User: The target is the anti-sigma factor antagonist from Leptospira: MSGKERVVISLNYEVLNGDHENLRAFLNSHLEGSPSLVVLDLQEVQVLTSIALGALVAFANRLRSQGTRLETVNVSPKLLEIIKIVSLDQTLGIR
The starting antibody Fv, numbered sequentially along each chain, is: VH: QVQLVQSGAEVKKPGSSVKVSCKASGYTSDFHVDSWVRQAPGQGLEYLGYIFEALGRINYNDKFKGRVTITADKSTSTAYMELSSLRSEDTAVYYCARYDSDEDGGHFAVWGQGTMVTVSS VL: DVVMTQSPLSLPVTLGQPASISCRSSQSLVMVNGVIFLYWFQQRPGQSPRRLIYKGSNRSSGVPDRFSGSGSGTDFTLKISRVEAEDVGVYYCMQTYRTPHTFGQGTKLEIK

Expert: All structures and outcomes here are computed predictions, with no binding measurements behind them.

User: Is light-chain V35L deleterious to binding?

Expert: No, it is predicted to be neutral. Valine and leucine both rest against target Pro77 and Leu80, and a new contact between light-chain Asn33 and target Leu80 brings no evident benefit. The starting design remains the running best.

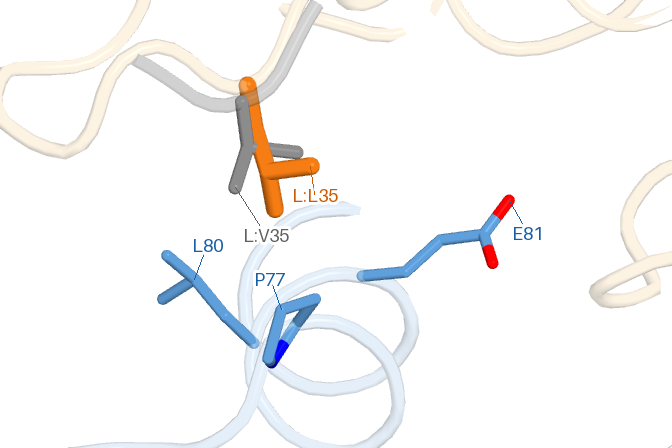
Light-chain V35L, with the old side chain gray, the new one orange, and target Pro77, Leu80 and Glu81 blue. Here and below, any dashes link polar atoms that lie close in one sampled model; the text follows the consensus of the predictions, so the two can differ.

User: Will the target be bound less tightly after heavy-chain F52L?

Expert: Yes, much less tightly, the prediction says. Phenylalanine lies against target Leu53 and Val86. Leucine may cover this hydrophobic patch poorly, but the variant cannot be placed reliably, so its contacts are unknown.

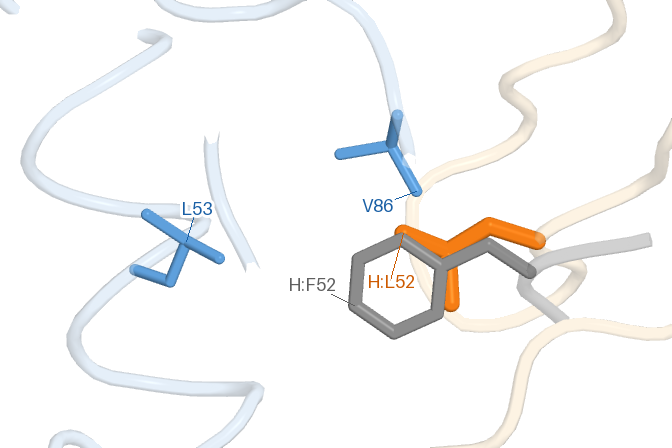
Heavy-chain F52L with target Leu53 and Val86.

User: I'm deciding whether to order heavy-chain F52Y. Does it bind better or worse than the running best?

Expert: Worse; predicted binding drops. Tyrosine only adds a hydroxyl to the ring that meets target Leu53 and Val86. That polar group may suit the patch badly, though there is no dependable structure to check.

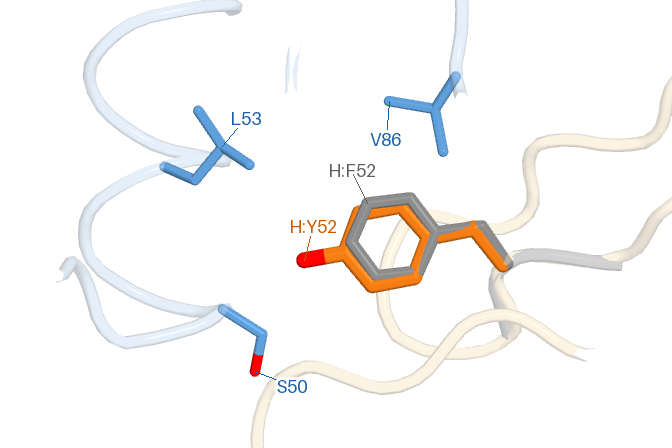
Heavy-chain F52Y with target Ser50, Leu53 and Val86.

User: What does heavy-chain Y99G do to the strength of the complex?

Expert: It weakens the modelled complex. Tyrosine touches target Glu81, Ile82 and Ile85, and glycine has no side chain to offer them. Lost packing is a plausible cause, although this variant's placement is uncertain.

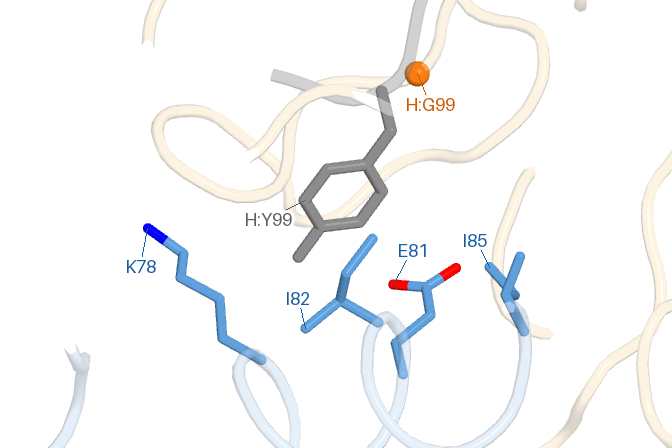
Heavy-chain Y99G with target Glu81, Ile82 and Ile85.

User: Does heavy-chain H107A represent an improvement in binding?

Expert: Yes, a large predicted improvement. Alanine keeps histidine's backbone hydrogen bond to target Glu81 and its contact with Ile85, and also nestles against Glu81. Light-chain Lys55 and His101 gain hydrogen bonds to the backbones of target Pro77 and Ile85, respectively, while heavy-chain Tyr99 leaves that isoleucine. The smaller side chain may let both chains seat better. H107A is carried forward into the running best.

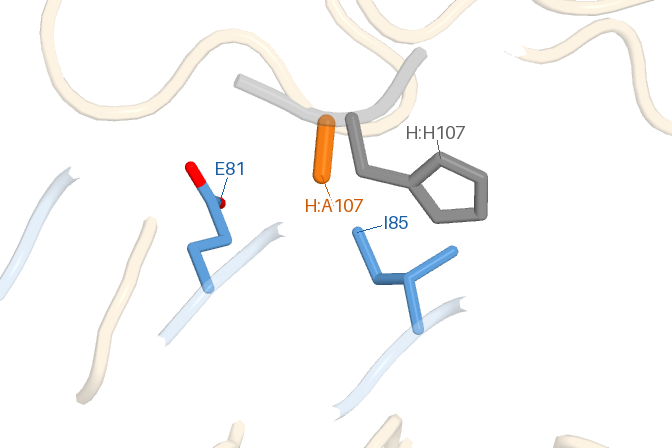
Heavy-chain H107A with target Glu81 and Ile85.

User: Is heavy-chain Y99K deleterious to binding?

Expert: Yes, it is predicted to be severely so. Lysine keeps tyrosine's contacts with target Glu81 and Ile82 and adds Ile85, but forms no salt bridge with the glutamate. Placing a charge beside two isoleucines probably costs more than the contact returns.

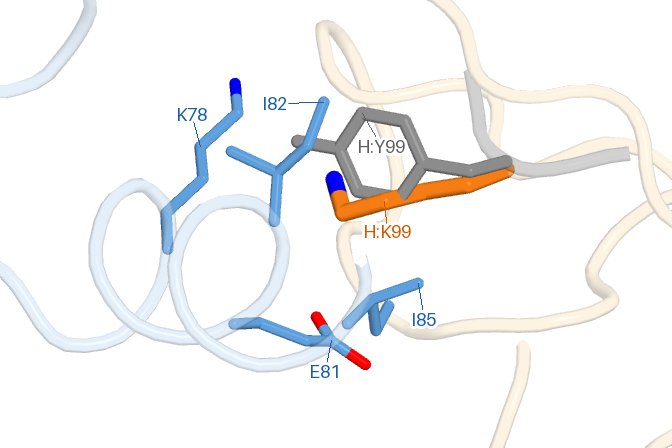
Heavy-chain Y99K with target Glu81, Ile82 and Ile85.

User: Will the target be held less tightly after heavy-chain L55Y?

Expert: Yes, far less tightly in the prediction. Leucine sits on target Leu53, whereas tyrosine reaches Gly54, Val57 and Leu88 instead. Heavy-chain Ala107 and light-chain His101 lose their hydrogen bonds to the target, suggesting that the bulky ring shifts the wider interface.

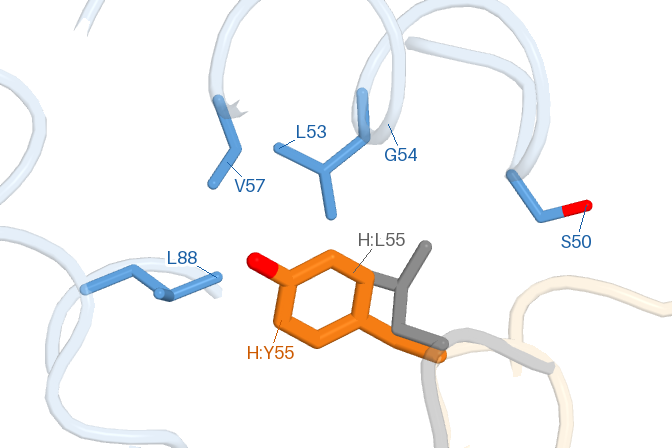
Heavy-chain L55Y with target Leu53, Gly54, Val57 and Leu88.

User: Would light-chain T96E bind better or worse than the running best?

Expert: Much worse; computed binding falls sharply. Both residues touch target Ile85, whose hydrocarbon side chain is probably a poor neighbour for a carboxylate. Light-chain Lys55 trades its hydrogen bond to target Pro77 for a salt bridge with Glu81, apparently without compensating.

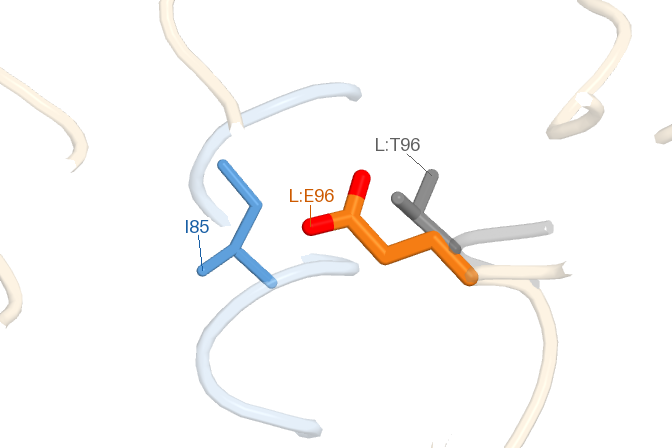
Light-chain T96E with target Ile85.

User: What does heavy-chain Y50S do to the strength of the complex?

Expert: It is expected to weaken it. Tyrosine both leans on target Val86 and hydrogen-bonds to its backbone. Serine does neither and only grazes target Ile85, so its hydroxyl seems to lack the necessary reach.

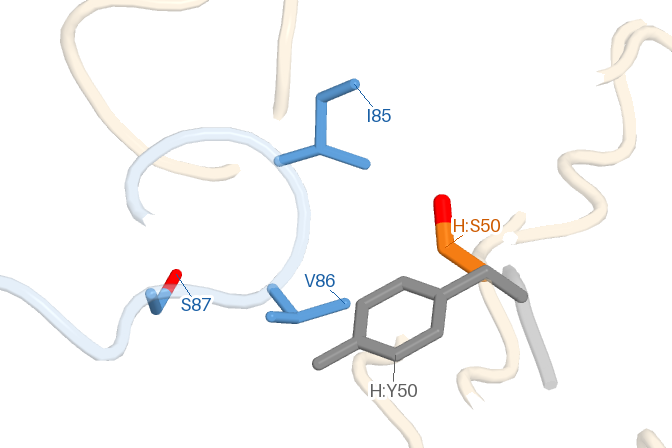
Heavy-chain Y50S with target Ile85, Val86 and Ser87.

User: Is heavy-chain Y99D an improvement?

Expert: No, a large predicted regression. Aspartate retains the contact with target Ile82 but loses Glu81, and heavy-chain Ala107 also stops packing against that glutamate. Repulsion between the acids may compound the loss of the ring.

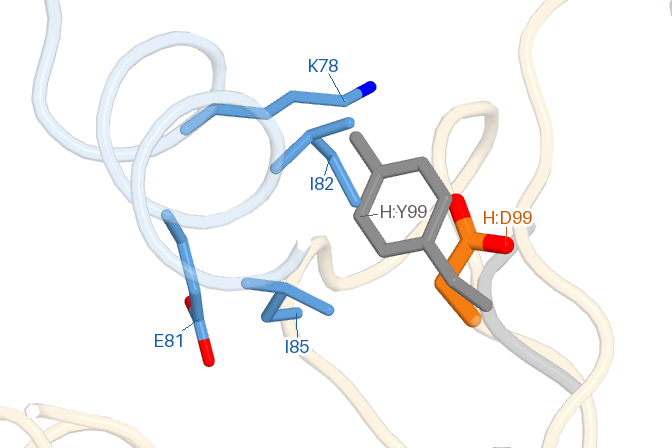
Heavy-chain Y99D with target Lys78, Glu81 and Ile82.

User: Does light-chain K55F harm binding?

Expert: No, the replacement is modelled as neutral. Lysine's hydrogen bond to the backbone of target Pro77 gives way to ring contacts with Pro77 and Glu81. Gains and losses here and elsewhere appear to cancel, and the running best keeps lysine.

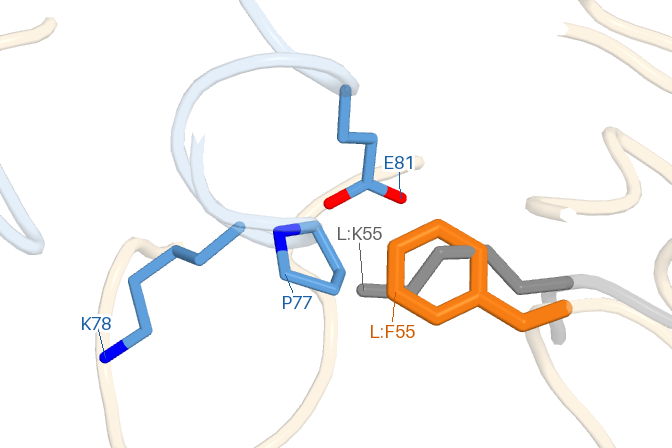
Light-chain K55F with target Pro77, Lys78 and Glu81.

User: With heavy-chain Ala107 now in place, will heavy-chain F52Y loosen binding?

Expert: Yes, predicted binding is looser, as in the earlier round. Tyrosine preserves the contacts with target Leu53 and Val86 and adds a hydrogen bond to Ser50. However, heavy-chain Ala107 and light-chain Lys55 and His101 all lose theirs, so accommodating the hydroxyl may disturb the fit elsewhere.

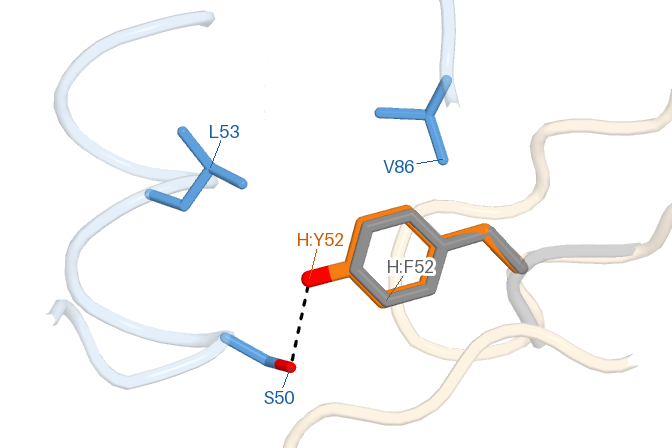
Heavy-chain F52Y with target Ser50, Leu53 and Val86.

User: If I order light-chain H101R, should I expect better or worse binding?

Expert: Far worse, by prediction. Like histidine, arginine touches target Ile85 and hydrogen-bonds to its backbone, so the local contacts don't explain the drop. Light-chain Lys55 loses its bond to target Pro77, but that also happens in the neutral K55F round.

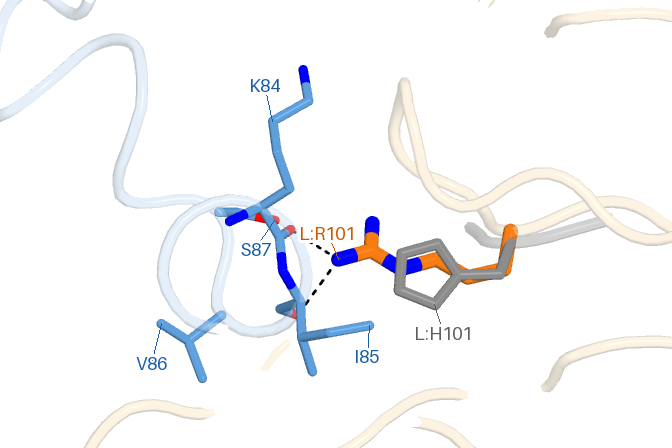
Light-chain H101R with target Lys84, Ile85 and Val86.

User: How does heavy-chain Y99H affect the strength of the complex?

Expert: No notable change is predicted, and tyrosine stays. Histidine touches target Ile85 in place of Glu81 and Ile82. Since glycine, lysine and aspartate all fare worse, a flat, largely uncharged ring may matter more than its exact partners.

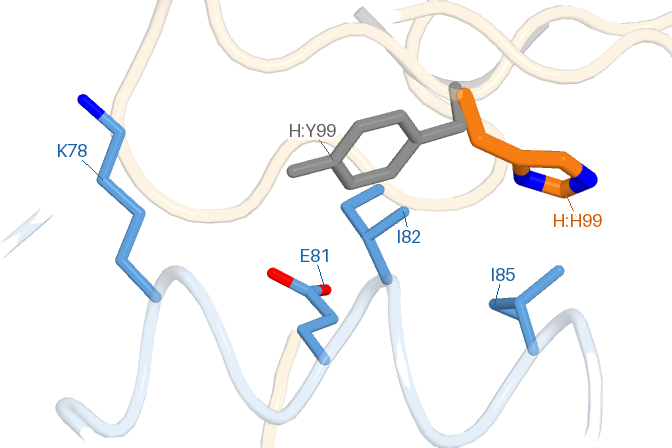
Heavy-chain Y99H with target Glu81, Ile82 and Ile85.

User: Does heavy-chain F31I improve binding?

Expert: Yes, predicted binding improves. Isoleucine meets target Thr49, Ser50 and Ile82 just as phenylalanine does. Heavy-chain Leu55 now reaches target Gly54, and heavy-chain Arg57 hydrogen-bonds to the backbone of target Ser87, although heavy-chain Ala107 loses target Ile85 and light-chain Lys55 loses its bond to target Pro77. The more compact hydrophobic side chain may fit better, but the contacts don't settle it. F31I joins the running best.

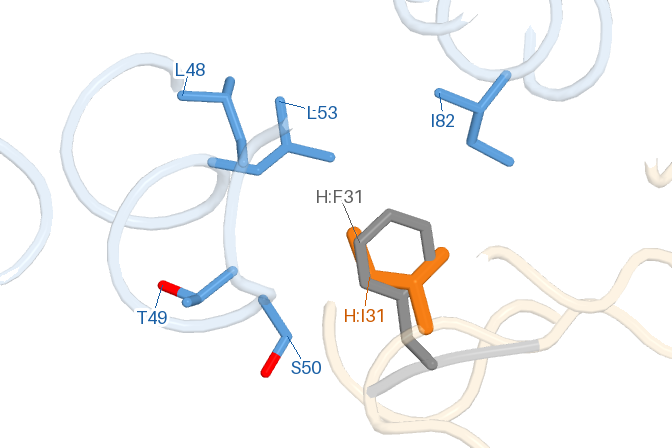
Heavy-chain F31I with target Thr49, Ser50 and Ile82.

User: Is light-chain F37Y deleterious to binding?

Expert: Yes, according to the prediction, so phenylalanine stays. It spans target Leu80, Glu81 and Lys84, while tyrosine keeps only Lys84. Light-chain Val35 also loses target Leu80, suggesting that the hydroxyl nudges this loop off the helix.

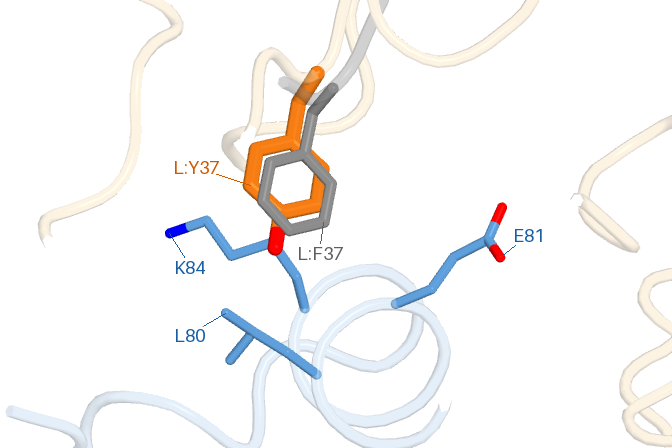
Light-chain F37Y with target Leu80, Glu81 and Lys84.

User: Which design comes out best overall?

Expert: Heavy-chain F31I+H107A, which has a confidently modelled interface and is predicted to bind far better than the start: VH: QVQLVQSGAEVKKPGSSVKVSCKASGYTSDIHVDSWVRQAPGQGLEYLGYIFEALGRINYNDKFKGRVTITADKSTSTAYMELSSLRSEDTAVYYCARYDSDEDGGAFAVWGQGTMVTVSS VL: DVVMTQSPLSLPVTLGQPASISCRSSQSLVMVNGVIFLYWFQQRPGQSPRRLIYKGSNRSSGVPDRFSGSGSGTDFTLKISRVEAEDVGVYYCMQTYRTPHTFGQGTKLEIK

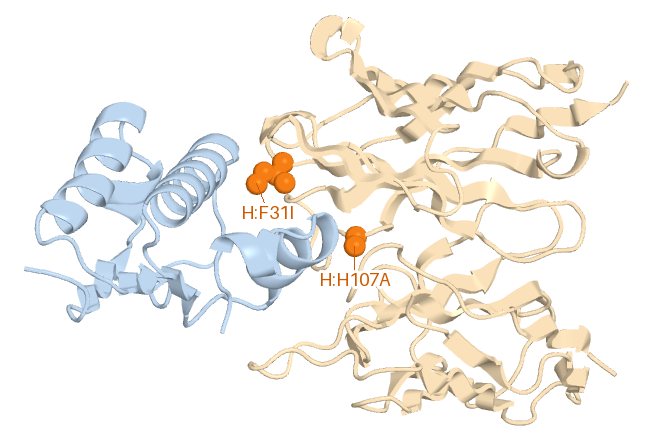
The whole final complex, with the target pale blue, the binder pale orange, and heavy-chain Ile31 and Ala107 as orange spheres.

User: What does this target want from a binder?

Expert: The predictions favor closely fitting, mostly uncharged side chains over target Leu53, Ile82, Ile85 and Val86. On the heavy chain, that means a small alanine at 107, isoleucine at 31, phenylalanine at 52, leucine at 55, a tyrosine or histidine ring at 99, and a tyrosine at 50 to reach the target backbone.

On the light chain, they favor Phe37, Thr96 and His101, while position 35 accepts valine or leucine and 55 accepts lysine or phenylalanine. Heavy-chain Asp30, Arg57 and Ser101 and light-chain Tyr39 and Tyr97 supply modelled hydrogen bonds, though no round tests them.

The predictions argue against lysine, aspartate or glycine at heavy-chain 99, glutamate or arginine in the light-chain positions tested beside target Ile85, shrinking heavy-chain 50 or 52, and tyrosine at heavy-chain 52 or 55 or light-chain 37. A new hydrogen bond or salt bridge is best judged alongside what the rest of the interface gives up.